Changing a nanobody against a TF-B3 domain-containing protein

The target is a TF-B3 domain-containing protein from Acereae, and the sequence here may be just one domain of it. The site lies mainly on its strands, with a helix and loops alongside.

Target sequence: METIFSKQLSDTDVNQRLAIPSEKLDQIAPLSLGQEKRIAVIDDNEHPWNFRLSTRNEGNYLKPVISGKEWRQFVKERGLHKGHKITFYRETIENNEVRFRIGIELVEFVLFGAPMRPAA

Starting nanobody (VHH) sequence: QVQLQESGGGLVMTGGSLRLSCAVSGRTSSVDAVAWFRQAPGKEREFVSGMNWLLDTTYSADSVKDRFTISRDKTKNTVYLQMNSLKPEDTAVYYCAASDVFTPYVSPRESAYDYWGQGTQVTVSS

All structures and binding effects here are computed rather than measured, so they may be mistaken. Numbering is sequential along each chain, not by an antibody scheme, and residues belong to the binder unless marked as the target's.

At the start, the CDR3 loop makes most of the contacts, reaching the target stretches Arg38 to Ala40 and Glu97 to Phe100. CDR1 meets target Lys37, while Leu54 and Leu55 in CDR2 rest on target Pro30. Each candidate is built from the best design so far and compared with it.

Candidate 1. Tyr59 in CDR2 grazes target Asn95. In CDR3, Val101 sits against target Arg38, Ile39, Ala40 and Asn50, and Ser107 brushes target Glu97. With p.Tyr59Trp, p.Val101Arg and p.Ser107Arg, is binding tightened or loosened?

Prediction: Loosened, by the look of it, so the starting design stays. No reliable bound structure emerges. A long, positive side chain at 101 may be repelled by target Arg38, but any of the changes could be responsible.

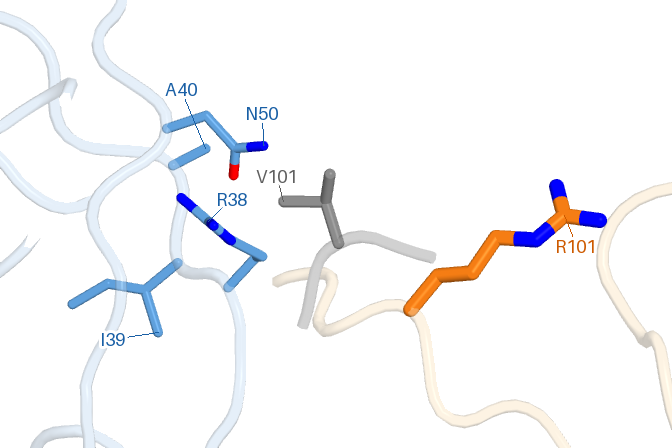
The p.Val101Arg change, with the old side chain gray, the new one orange, and target Arg38, Ile39, Ala40 and Asn50 blue. Dashes in these pictures mark polar contacts in a single prediction; the text follows the consensus of the predictions, so the two can differ.

Candidate 2. Leu55 rests on target Pro30. In CDR3, Asp100 forms a salt bridge with target Arg38, and Pro108 just reaches target Glu97. What do p.Leu55Trp, p.Asp100Asn and p.Pro108Gly do to complex formation?

Prediction: Complex formation is disfavoured, and the changes are dropped. The binder's placement is uncertain. Asparagine lacks the charge for the salt bridge and glycine may slacken the loop, either of which could contribute.

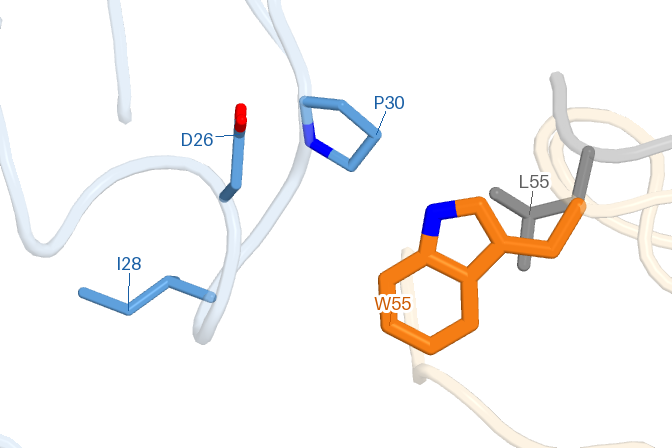
The p.Leu55Trp change near target Asp26, Ile28 and Pro30.

Candidate 3. Suppose we swap in p.Tyr59Ala, removing the ring that grazes target Asn95. Is that an upgrade for binding?

Prediction: No, more of a wash, and Tyr59 stays. Alanine makes no lasting contact, which suggests that the ring contributes little in this design.

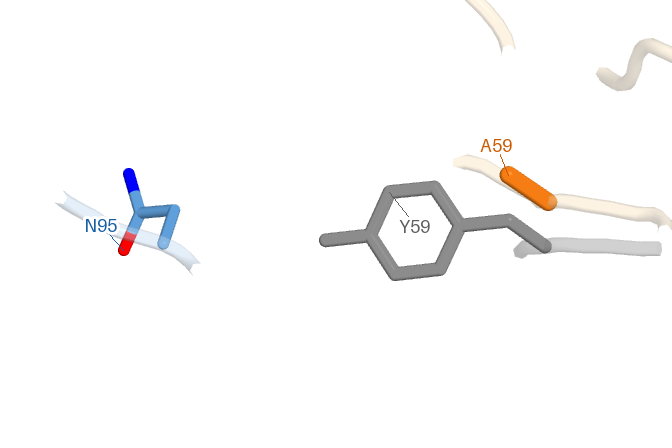
The p.Tyr59Ala change beside target Asn95.

Candidate 4. In CDR3, Thr103 has no regular partner on the target, and Tyr105 leans on target Glu97. Are p.Thr103Arg and p.Tyr105Phe bad news for binding?

Prediction: No, good news: binding rises greatly, and both changes are carried forward. Arg103 reaches target Ala40, and Phe105 spreads across target Asn96, Glu97 and Val98. The ring may settle closer without its hydroxyl, and arginine's long chain may add packing, but their shares cannot be separated.

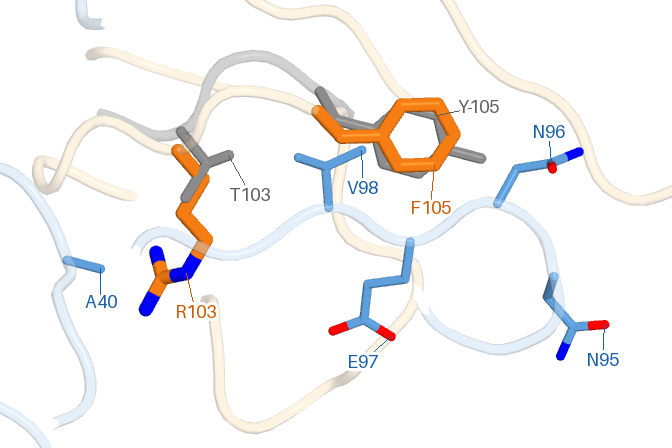
The p.Thr103Arg and p.Tyr105Phe changes with target Ala40 and Asn95 to Val98.

Candidate 5. Leu55 touches target Pro30. In CDR3, Phe102 lies against target Ala29, Ile39 and Phe100, with backbone hydrogen bonds to target Arg38 and Ala40. Arg109 forms a salt bridge with target Glu97, close to the like charge of target Arg99. With p.Leu55Pro, p.Phe102Lys and p.Arg109Phe, does the binder hold on any differently?

Prediction: Yes, it loses much of its hold, and the changes are discarded. There is no trustworthy complex to inspect. Putting a charge into a hydrophobic patch and removing a salt bridge are both plausible costs.

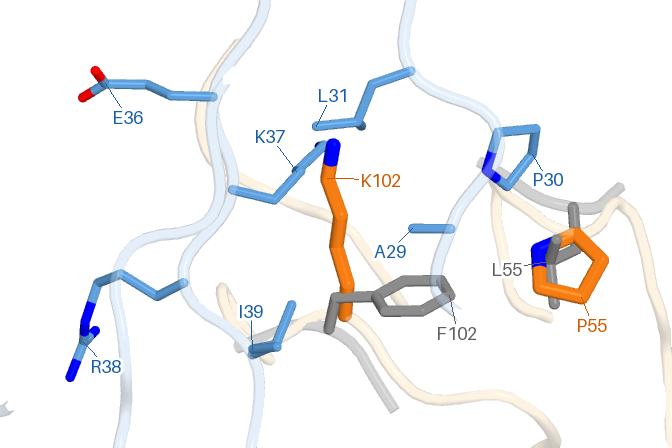
The p.Phe102Lys and p.Leu55Pro changes laid onto the earlier design's pose, near target Ala29, Pro30 and Ile39.

Candidate 6. Arg103 lies against target Ala40. With p.Arg103Tyr alone, is binding tightened or loosened?

Prediction: Greatly loosened, it seems, so Arg103 stays. The binder has no convincing placement. Since the starting design accommodates threonine here, the trouble may be tyrosine's rigid bulk as well as the loss of arginine.

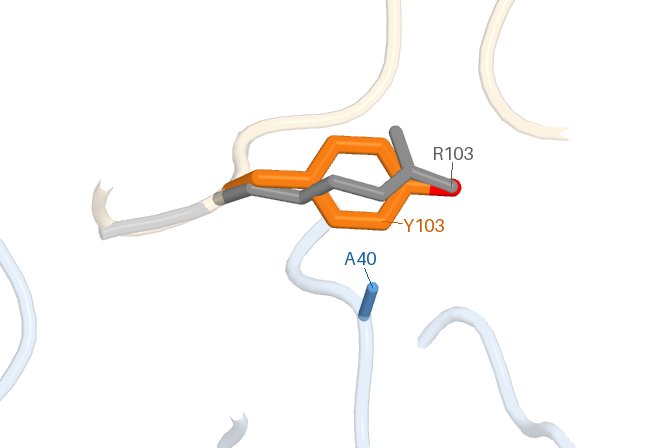
The p.Arg103Tyr change beside target Ala40.

Candidate 7. Ser29 in CDR1 skims target Lys37, Val101 meets target Arg38 to Ala40 and Asn50, and Phe105 covers target Asn96 to Val98. How do p.Ser29Asn, p.Val101Gln and p.Phe105Tyr affect complex formation?

Prediction: It is strongly disfavoured, and nothing is kept. The new contacts cannot be read with confidence. Polar groups at 101 and 105 may be costly to bury if they find no hydrogen-bond partners.

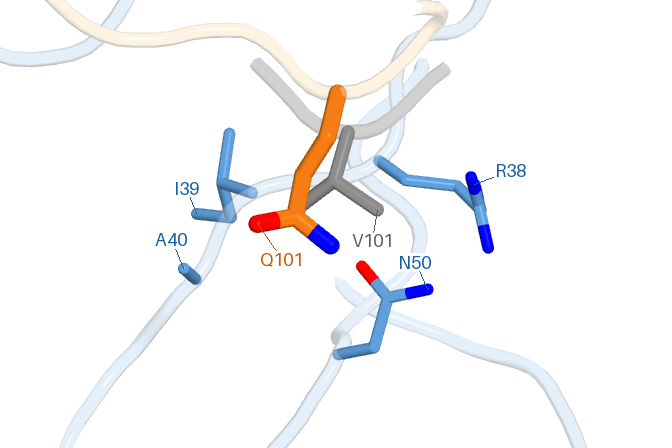
The p.Val101Gln change among target Arg38, Ile39, Ala40 and Asn50.

Candidate 8. Asp32 in CDR1 touches target Lys37 and forms a salt bridge with it. Would p.Asp32Glu be an upgrade?

Prediction: Yes, an upgrade, and Glu32 joins the best design so far. It keeps both interactions with target Lys37, although Leu55 slips off target Pro30. The extra methylene may let the charges meet more comfortably, but the contacts alone do not explain the gain.

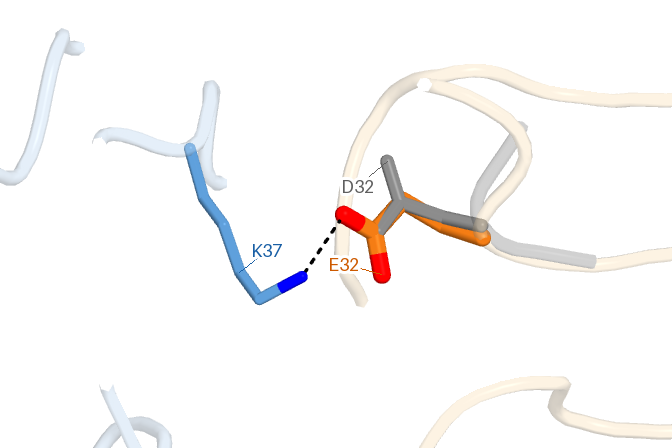
The p.Asp32Glu change beside target Lys37.

Candidate 9. Neither Trp53 in CDR2 nor Asp114 in CDR3 stays in touch with the target. Are p.Trp53Phe and p.Asp114Glu bad news for binding?

Prediction: No, the news is neutral, and neither is adopted. The new residues also lack lasting contacts, while Pro104 loses one with target Arg99. Conservative changes off the interface probably matter little here.

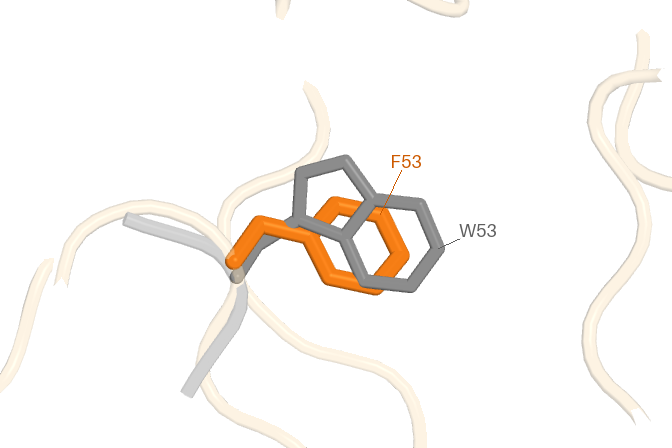
The p.Trp53Phe change, with no target residue near enough to draw.

Candidate 10. Val106, Ala112 and Asp114 in CDR3 have no consistent target partners. If we swap in p.Val106Pro, p.Ala112Asp and p.Asp114Glu, does the binder hold on any differently?

Prediction: Yes, it holds on better, and all three are carried forward. None gains a lasting contact, though Tyr59 now rests on target Asn95. The effect is presumably indirect. Proline might steady the loop's bound shape, but no change is tested alone.

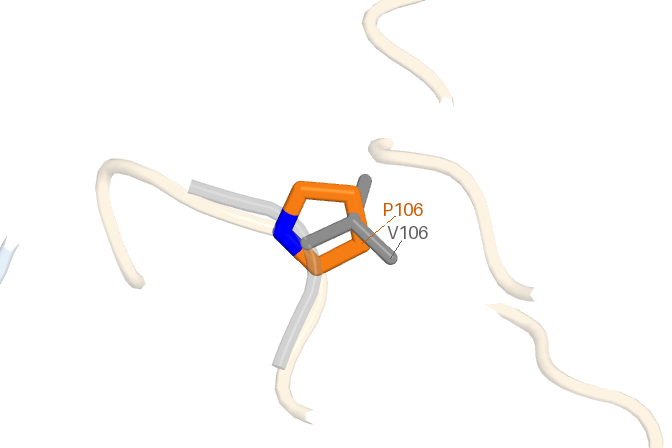
The p.Val106Pro change, with no target residue close enough to show.

Candidate 11. Pro104 in CDR3 sits on target Val98, Arg99 and Phe100, and Phe105 covers target Asn96 to Val98. With p.Pro104Ile and p.Phe105Tyr, is binding tightened or loosened?

Prediction: Much loosened, apparently, and both are dropped. Ile104 keeps target Val98 and Phe100 but misses target Arg99, and Tyr105 reaches only target Val98. Arg109 also loses its salt bridge to target Glu97, suggesting that this whole part of the loop sits less well.

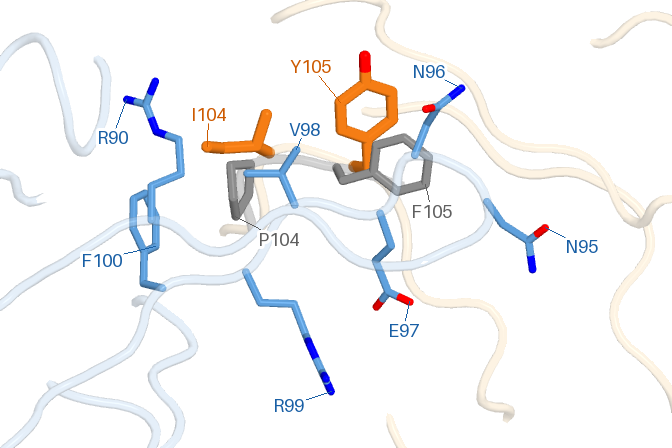
The p.Pro104Ile and p.Phe105Tyr changes along target Asn95 to Phe100.

Candidate 12. Val101 contacts target Arg38, Ile39, Ala40 and Asn50, and Phe105 still spans target Asn96 to Val98. What outcome do you expect for complex formation from p.Val101Leu and p.Phe105Tyr?

Prediction: It is heavily disfavoured, and neither is kept. Leu101 loses target Ile39, and Tyr105 again touches only target Val98. Glu32 gains packing against target Lys37, and Tyr59 a hydrogen bond to the backbone of target Asn95, but these seem not to offset the poorer fit of CDR3.

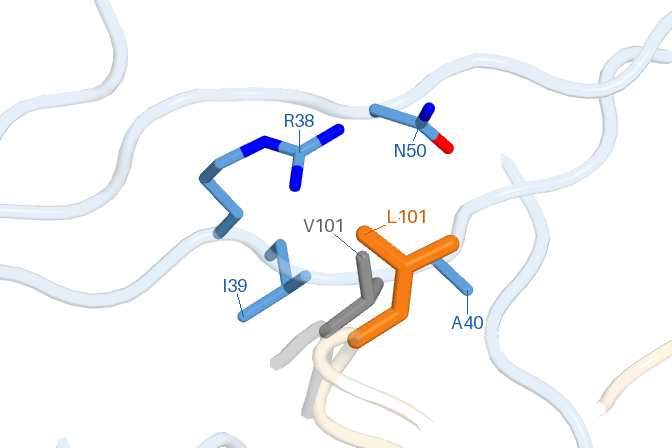
The p.Val101Leu change among target Arg38, Ile39, Ala40 and Asn50.

Candidate 13. Phe102 now nestles among target Ala29, Pro30, Lys37, Ile39 and Phe100, while Pro104 and Phe105 together cover target Asn96 to Phe100. Suppose we swap in p.Phe102Arg, p.Pro104Met and p.Phe105Arg. Is that an upgrade?

Prediction: No, a large downgrade, and it is set aside. No dependable binding arrangement appears. Trading both aromatic rings for charges probably removes hydrophobic packing, and losing proline may add flexibility.

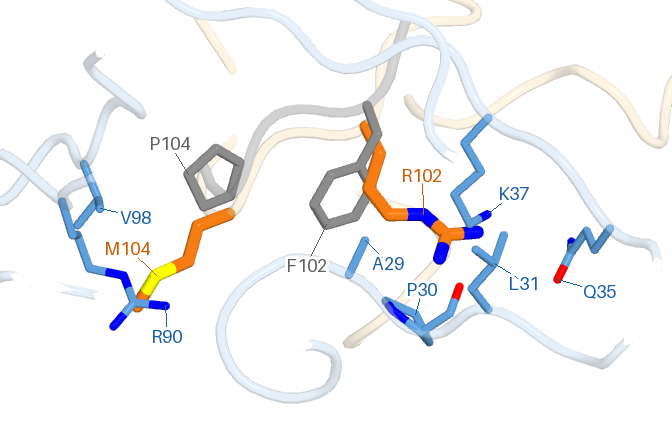
The p.Phe102Arg and p.Pro104Met changes laid onto the earlier design's pose, near target Ala29, Pro30, Lys37 and Val98.

Candidate 14. Leu55 is back on target Pro30, Tyr59 touches and hydrogen-bonds to target Asn95, and Val101 meets target Arg38 to Ala40 and Asn50. Are p.Leu55Ile, p.Tyr59Phe and p.Val101Ile bad news?

Prediction: No, binding is about the same, and the best design so far stands. All three keep their packing partners, though Phe59 loses the hydrogen bond. Isoleucine branches near the backbone as valine does, which may explain why it retains target Ile39 where leucine does not.

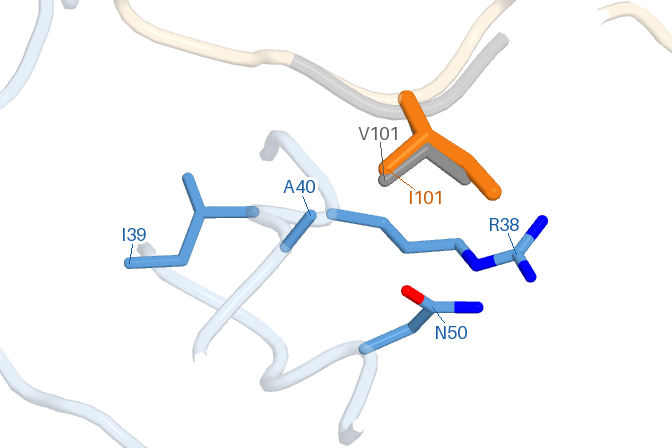
The p.Val101Ile change among target Arg38, Ile39, Ala40 and Asn50.

Candidate 15. Phe105 lies across target Asn96, Glu97 and Val98. With p.Phe105Leu alone, does the binder hold on any differently?

Prediction: Yes, its hold weakens, so Phe105 stays. Leucine touches only target Val98, although Tyr59 picks up target Asn96. Being hydrophobic seems insufficient here, and the broad, flat ring probably covers the strand better.

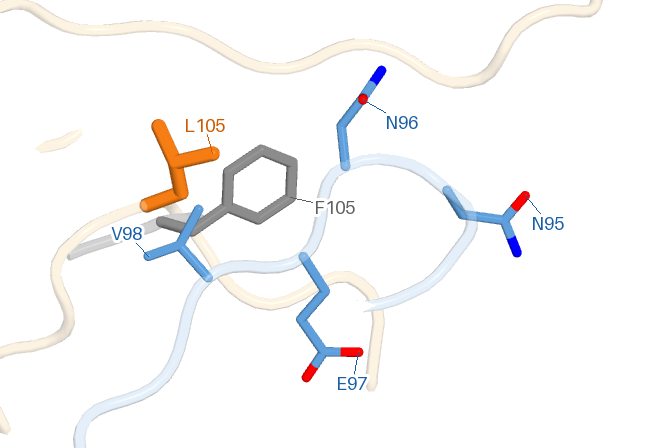
The p.Phe105Leu change along target Asn95 to Val98.

Candidate 16. Arg103 meets target Ala40, and Pro104 rests on target Val98 to Phe100. With p.Arg103Trp and p.Pro104Leu, is binding tightened or loosened?

Prediction: Sharply loosened, by the look of it, and both are rejected. The binder cannot be placed reliably. A bulky ring at 103 may fit badly, as suspected for tyrosine, but losing Pro104 could also matter.

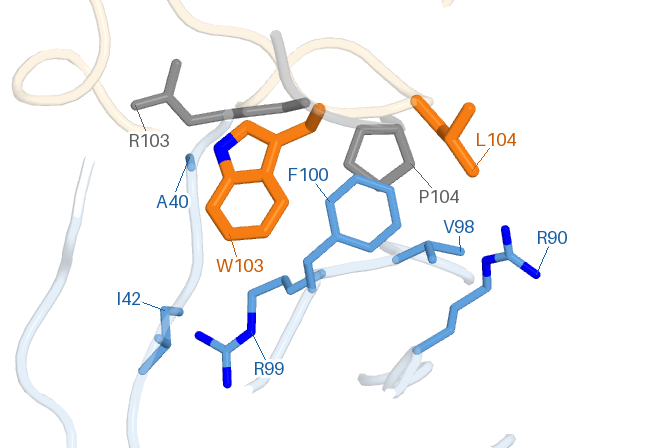
The p.Arg103Trp and p.Pro104Leu changes laid onto the earlier design's pose, near target Ala40, Ile42 and Val98 to Phe100.

Candidate 17. Glu32 forms a salt bridge with target Lys37. What does p.Glu32Arg do to complex formation?

Prediction: It is strongly disfavoured, and Glu32 stays. The bound structure is uncertain, but reversing the charge probably turns attraction to target Lys37 into repulsion.

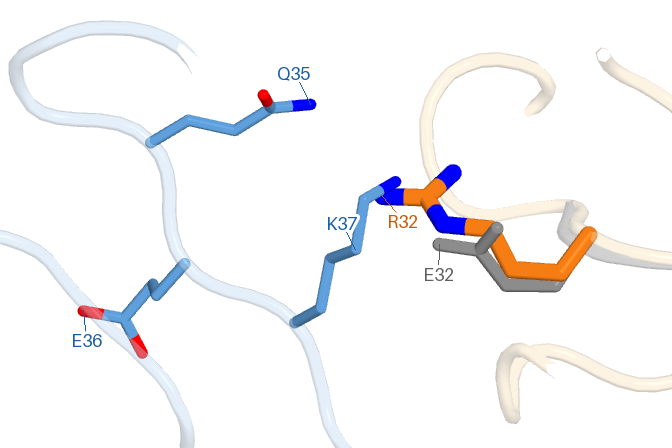
The p.Glu32Arg change laid onto the earlier design's pose, near target Gln35, Glu36 and Lys37.

The best design overall is candidate 10, which carries p.Asp32Glu, p.Thr103Arg, p.Tyr105Phe, p.Val106Pro, p.Ala112Asp and p.Asp114Glu. It is predicted to bind far better than the starting design, and its interface is modelled with confidence.

Final sequence: QVQLQESGGGLVMTGGSLRLSCAVSGRTSSVEAVAWFRQAPGKEREFVSGMNWLLDTTYSADSVKDRFTISRDKTKNTVYLQMNSLKPEDTAVYYCAASDVFRPFPSPRESDYEYWGQGTQVTVSS

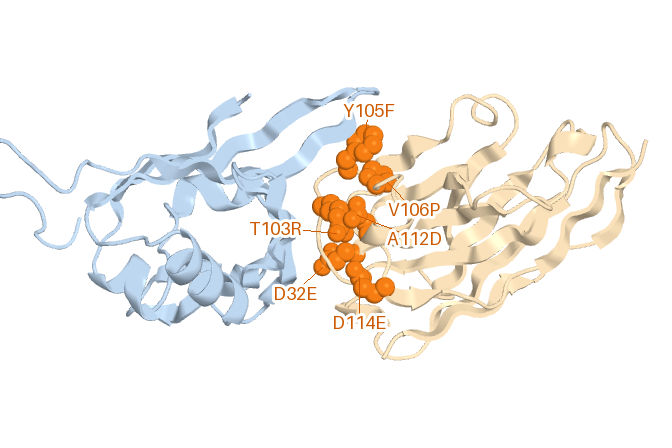
The whole final complex, with the target pale blue, the binder pale orange and the side chains that differ from the start as orange spheres.

Against this target, the predictions favour a CDR3 that joins backbone hydrogen bonding with close packing across positions 101 to 105. Valine or isoleucine suits 101. Phe102 fills the largely hydrophobic patch around target Ala29, Ile39 and Phe100 while its backbone pairs with target Arg38 and Ala40. Arginine is preferred at 103, and Pro104 and Phe105 cover target Asn96 to Phe100.

Around this core, the predictions favour opposite charges: Glu32 with target Lys37, Asp100 with target Arg38, and Arg109 with target Glu97, though only the first pairing is tested alone. Leu54 and Leu55 supply aliphatic packing against target Pro30, position 59 appears tolerant, and Pro106, Asp112 and Glu114 help as a group.

The clearest things to avoid are a positive charge at 32, tyrosine at 103 and leucine at 105. Polar or charged residues at 101 and 102, replacements for Pro104 and a return to Tyr105 also accompany weaker predicted binding, though always alongside other changes.